Interviewer: The target is type VI secretion system amidase effector protein 4, from Pseudomonadota.

Target sequence: MAAALRSSWGTRDFGWSGTGSAPKAASGVQGIICFMNIPGFGGQGHIDLWDKDHAIGSAYWNAGTIWLWRLS

Starting minibinder: SDEDGASALDLFRAAVALAIAANRDDLEKAKKFVHDLIRKLERNPGFSPEEVEEGKRWAYRAAREHGVDLPES

Co-folded model of the target and the binder:
């Protein structure tokens, strides 16, 4: 999942670790967000769309690694 | 082979599907997200021209199936 995103989507615009909540830098961004190393997910990640101040589906800010690529 | 699990194009398609499903009551917002996703696909040098065309074709089909009216390009 993350490797495929790196190879085609390029370097992420933002990266965070274990923030516990949405970082201020994500505010106002519309983008593709990937939550990796989520506690309790058994190694699965989650990909979603970030819409300025919330994930369209679900957000997992307790994930060990979080990447965001802006759409614009 | 299946060892890659999901391609970047597969993830693009998942993002388009999510934009449509999550915004079923706001088709203008769905339209904007899908349009912006297509632009990202087109602008990212990591996608081949073939991947761009495949992704766009899929995105237009998905939008049409759910009543999201995308501009032709």
């Amino acid at each position: 999942m993350a490797a495929a995103l790196r190879s085609s989507w390029g370097t992420r615009d933002f990266g965070w670790s274990g923030t516990g909540s949405a970082p201020k830098a994500a505010s106002g961004v519309q983008g593709i967000i990937c939550f990796m190393n989520i506690p309790g997910f058994g190694g699965q990640g989650h990909i979603d769309l970030w819409d300025k101040d919330h994930a369209i589906g679900s957000a997992y800010w307790n994930a060990g690694t979080i990447w965001l690529w802006r759409l614009s | 082979s299946d060892e890659d699990g999901a391609s970047a194009l597969d993830l693009f398609r998942a993002a388009v599907a999510l934009a449509i499903a999550a915004n079923r009551d706001d088709l203008e917002k769905a339209k904007k997200f899908v349009h912006d996703l297509i632009r990202k696909l087109e602008r990212n040098p990591g996608f081949s021209p073939e991947e761009v065309e495949e992704g766009k074709r899929w995105a237009y089909r998905a939008a049409r199936e759910h009543g999201v009216d995308l501009p032709e390009s």

Designer: All structures and binding outcomes here are computed, not measured.

Interviewer: In the binder's first helix, L18 rests against target D48. With L18→K, is binding tightened or loosened?

Designer: Tightened, by the look of the prediction. Lysine keeps that contact and adds a salt bridge to D48, so charge pairing probably explains the gain. This becomes the working design.

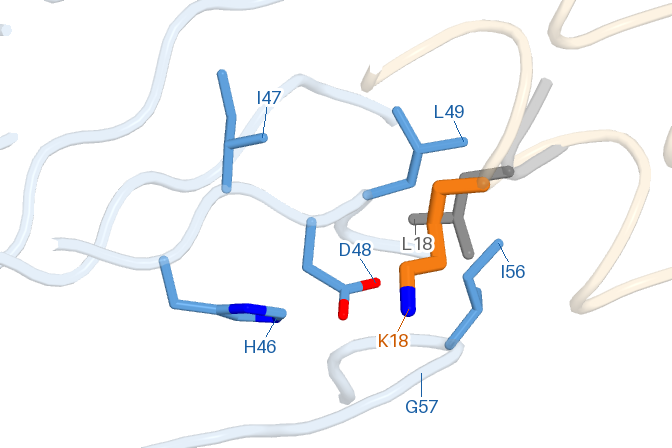
L18→K near target D48, with the old side chain gray, the new one orange and target residues blue. Throughout, dashed lines are the polar contacts of just the one model drawn; the text counts only contacts that most of the models share.

Interviewer: Binder A15 grazes target L49, and loop residue N44 touches target W9. What happens to affinity with A15→L and N44→S?

Designer: Predicted affinity rises, and both edits stay. Leucine reaches target W9, I32, I47, D48 and L49, while serine still touches W9. Filling that largely hydrophobic patch plausibly helps, though neither edit is tested alone.

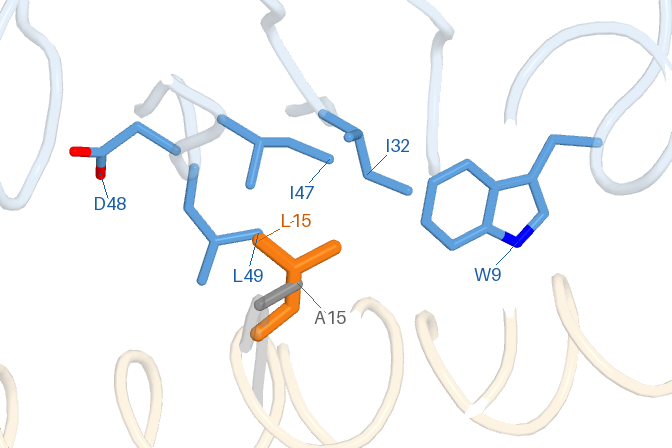
A15→L among target W9, I32, I47, D48 and L49.

Interviewer: Binder G5 and S7 lack steady contacts, while second-helix F33 meets target Q30, L49, D51, I56 and L71. Tell me plainly whether G5→S, S7→M and F33→W help or harm binding.

Designer: They help in the model, and all carry forward. Tryptophan keeps the same partners, methionine brushes target A4 and Q44, and serine stays free. The larger ring may cover its patch better, but the credit can't be divided.

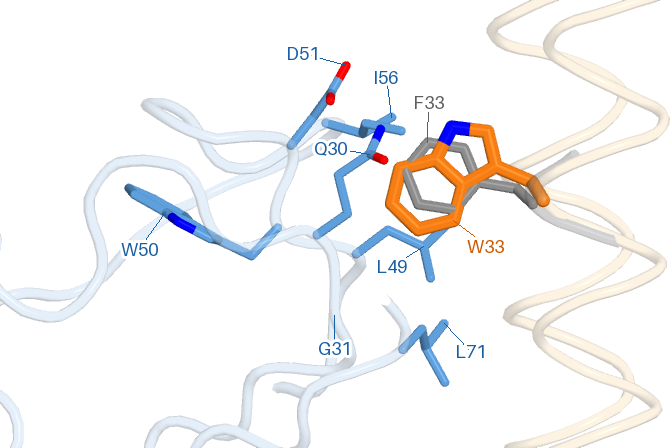
F33→W beside target Q30, L49, D51, I56 and L71.

Interviewer: Binder L11 touches target I47, and loop residue G46 shares a backbone hydrogen bond with target S8. What happens if we go with L11→F and G46→Q?

Designer: Predicted binding weakens, so the working design stands. Phenylalanine adds target M1 and L5, while glutamine touches target S7 but loses the backbone bond. The loop may need glycine's flexibility, though either edit could be responsible.

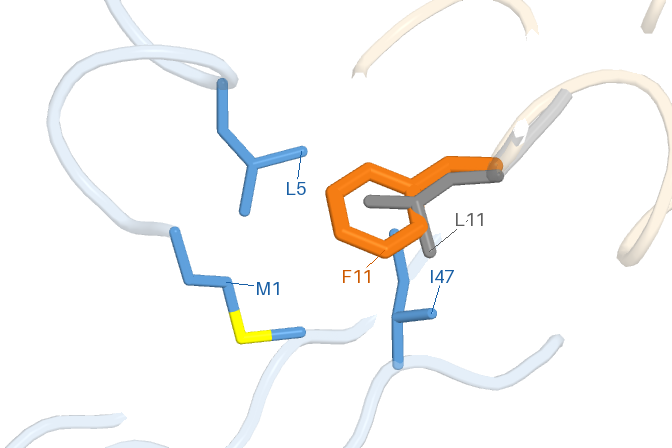
L11→F near target M1, L5 and I47.

Interviewer: In the binder's second helix, D36 touches target L71. Binder K40 lies against target W9, W69 and L71, hydrogen-bonding to W9's backbone. Do D36→S and K40→P tighten or loosen binding?

Designer: They loosen it greatly in the prediction, and are dropped. Both new residues touch only L71. Proline gives up lysine's other contacts and probably distorts the helix, although serine may contribute.

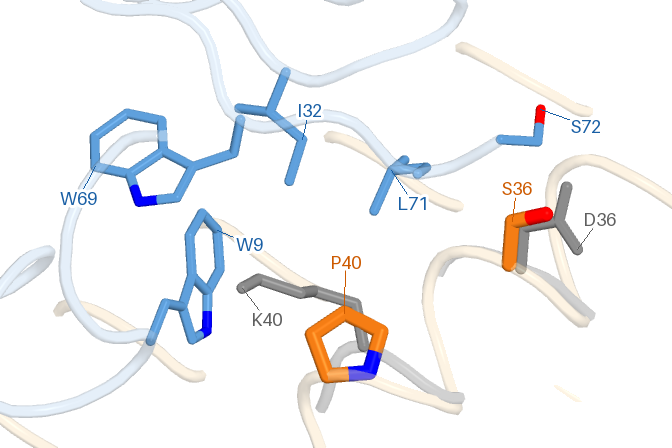
K40→P and D36→S near target W9, W69 and L71.

Interviewer: Binder L11 contacts target I47, binder L15 covers target I32 and I47 through L49, and binder K29 forms a salt bridge with target D51. How does affinity respond to L11→P, L15→Q and K29→R?

Designer: Computed affinity falls, so none stays. Proline touches target W9 and I47, and arginine keeps the bridge. Glutamine hydrogen-bonds to I47's backbone but loses I32. A strained helix or a polar group in a greasy patch could explain it.

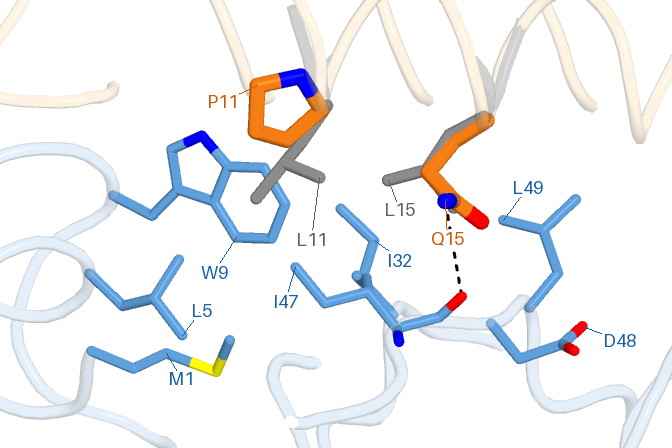
L15→Q and L11→P near target W9, I32 and I47.

Interviewer: Binder L37 nestles against target I32, L49 and L71. Does L37→V help or harm?

Designer: It harms predicted binding, so leucine stays. Valine loses I32 and only skims the other two, apparently too short for this hydrophobic cluster.

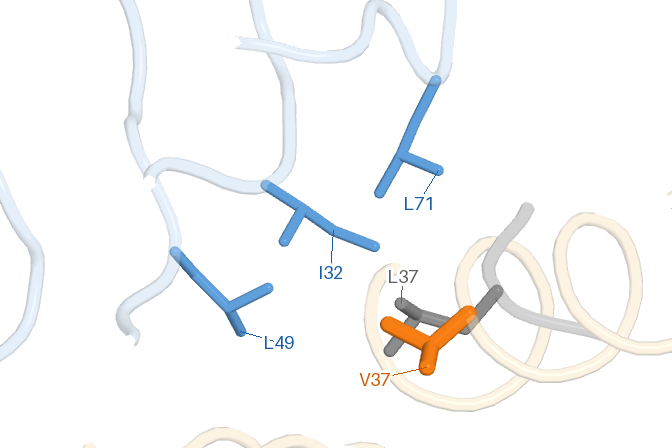
L37→V facing target I32, L49 and L71.

Interviewer: S73, at the binder's tail, has no steady target contact. What happens with S73→D?

Designer: Nothing really; modelled binding is roughly unchanged, and serine stays. Aspartate finds no partner either, presumably being too far away.

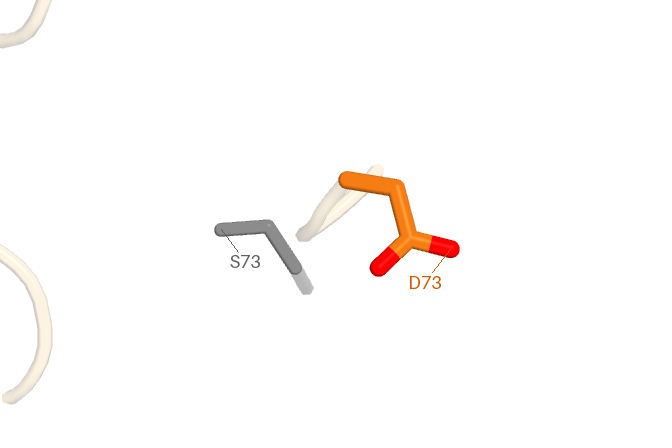
S73→D, with no target residue close enough to show.

Interviewer: Binder K18 pairs with target D48 and touches I56, while binder K32 hydrogen-bonds to target Q30 and S72. With K18→Y and K32→H, is binding tighter or looser?

Designer: Looser, the prediction suggests, so both lysines remain. Tyrosine touches target L49 and I56 and bonds to G57's backbone, but the salt bridge goes. Histidine makes no lasting contact. The lost polar links probably outweigh the new contacts.

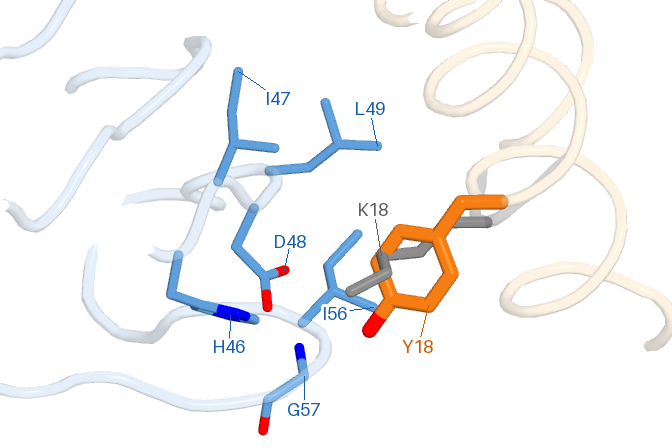
K18→Y near target D48, L49, I56 and G57.

Interviewer: Second-helix L41 only brushes target W9. What happens to affinity when L41→M is introduced?

Designer: It is predicted to fall, and leucine stays. Methionine brushes W9 too, so that contact doesn't explain it. Binder D4 and K32 lose hydrogen bonds to the target, perhaps reflecting a shifted fit.

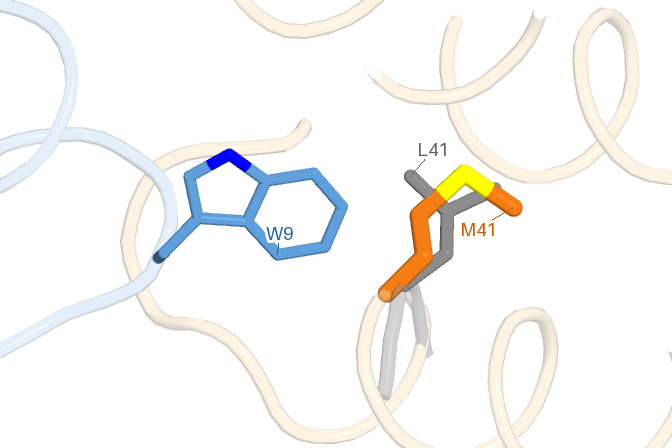
L41→M beside target W9.

Interviewer: Binder L70 sits in a loop without steady target contact. Plainly, does L70→V help or harm?

Designer: It helps, as modelled, and joins the working design. Valine has no steady partner either, so the contacts offer no explanation.

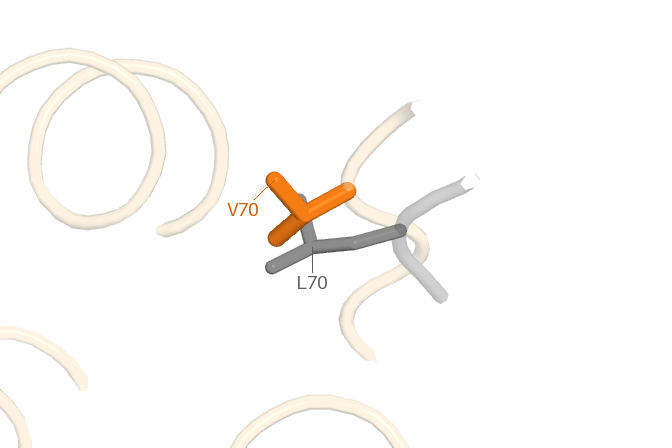
L70→V, with no target residue nearby.

Interviewer: Binder L37 meets target I32, L49 and L71, binder L41 grazes target W9, and loop residue F47 touches target S8. What if we go with L37→F, L41→A and F47→Y?

Designer: Predicted binding gets much weaker, and all are discarded. Phenylalanine keeps leucine's partners, alanine loses contact, and tyrosine hydrogen-bonds to W9. The ring at 37 may crowd its site, or alanine may undermine the binder's own packing; this round can't separate them.

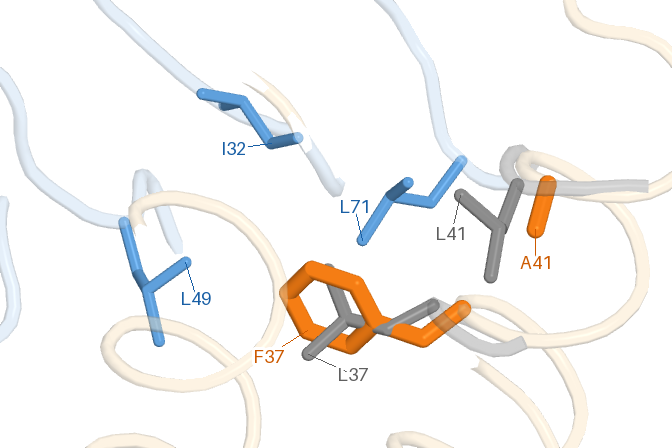
L37→F and L41→A with target I32, L49 and L71.

Interviewer: Binder F12, D36 and F47 touch target W9, L71 and S8, respectively. Do F12→L, D36→A and F47→L tighten or loosen binding?

Designer: They loosen it sharply in the model, so none is kept. The first two retain their partners, L47 scarcely reaches S8, and binder K32 loses both hydrogen bonds. Losing the loop's ring or the aspartate may unsettle the interface.

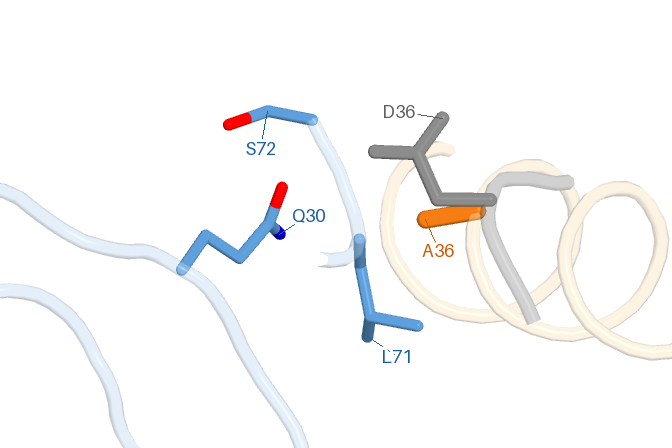
D36→A near target Q30, L71 and S72.

Interviewer: Binder M7 touches target A4, binder D10 has no steady partner, and D36 again meets target L71. What happens to affinity with M7→E, D10→Q and D36→A?

Designer: Expected affinity falls, leaving the working design unchanged. Glutamate keeps A4 and bonds to target M1's backbone, glutamine stays free, and alanine keeps L71. Binder K32 again loses its bonds. Perhaps D36 positions that lysine, though no round isolates it.

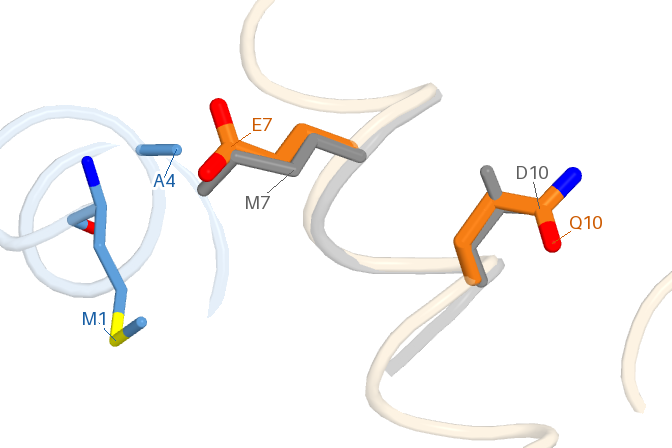
M7→E and D10→Q with target M1 and A4.

Interviewer: Binder F12 leans on target W9, while third-helix E53 and A62 have no steady target contacts. Do F12→L, E53→R and A62→R help or harm?

Designer: They help predicted binding, and all stay. Leucine keeps W9, and neither arginine engages the target. Binder A8 and L11 now reach W9, with A8's backbone hydrogen-bonding to it. The smaller leucine may let the helix settle closer, though the arginines could act indirectly. Evidently F12→L is tolerated in this company.

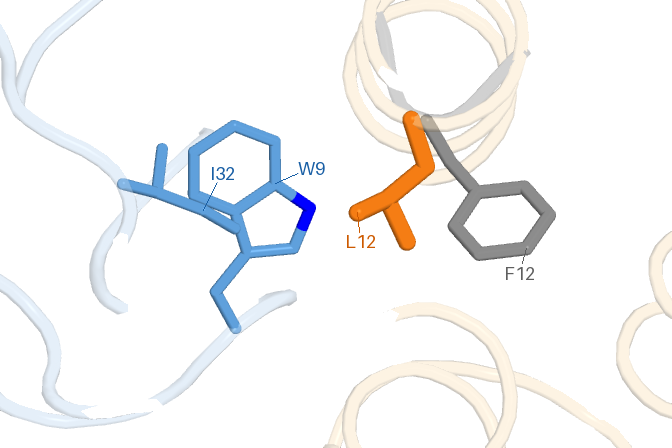
F12→L beside target W9 and I32.

Interviewer: Binder K40 still contacts target W9, W69 and L71 and bonds to W9's backbone. What happens if we go with K40→R?

Designer: Modelled binding gets far weaker, so lysine stays. Arginine adds a salt bridge to target D13 and a bond to target R70's backbone. It keeps the W9 bond but stops lying against that residue, while binder A8 loses its W9 bond and L12 its W9 contact. Disturbing that arrangement probably costs more than the new links repay.

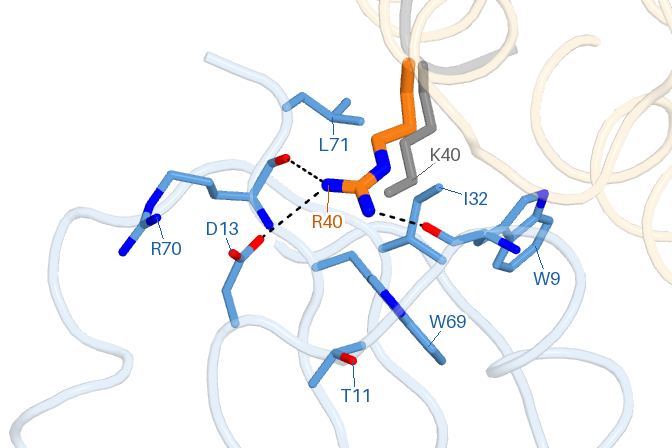
K40→R among target W9, D13, W69, R70 and L71.

Interviewer: Which design comes out best overall?

Designer: The one carrying G5→S, S7→M, F12→L, A15→L, L18→K, F33→W, N44→S, E53→R, A62→R and L70→V. It is predicted to bind far better than the start, with a confidently modelled interface.

Final sequence: SDEDSAMALDLLRALVAKAIAANRDDLEKAKKWVHDLIRKLERSPGFSPEEVREGKRWAYRRAREHGVDVPES

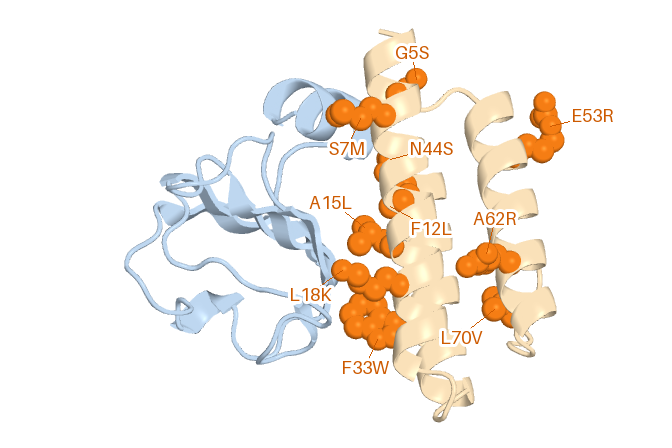
The final complex, with the target pale blue, the binder pale orange and side chains changed from the start as orange spheres.

Interviewer: What does this target want from a binder?

Designer: The predictions favor hydrophobic cover over target I32, I47, L49 and L71, supplied by binder leucines at 11, 15 and 37 and an aromatic ring at 33. They also favor enclosing target W9 with binder A8, L11, L12, K40 and the loop carrying G46 and F47. Binder lysines at 18 and 29 pair with target D48 and D51, and another at 32 hydrogen-bonds to target Q30.

Single edits give the clearest support to lysine at 18 and 40 and leucine at 37 and 41. Avoid valine at 37, methionine at 41 and especially arginine at 40. Combined edits argue, less certainly, against prolines in the contact helices and against replacing binder D36, G46 or F47.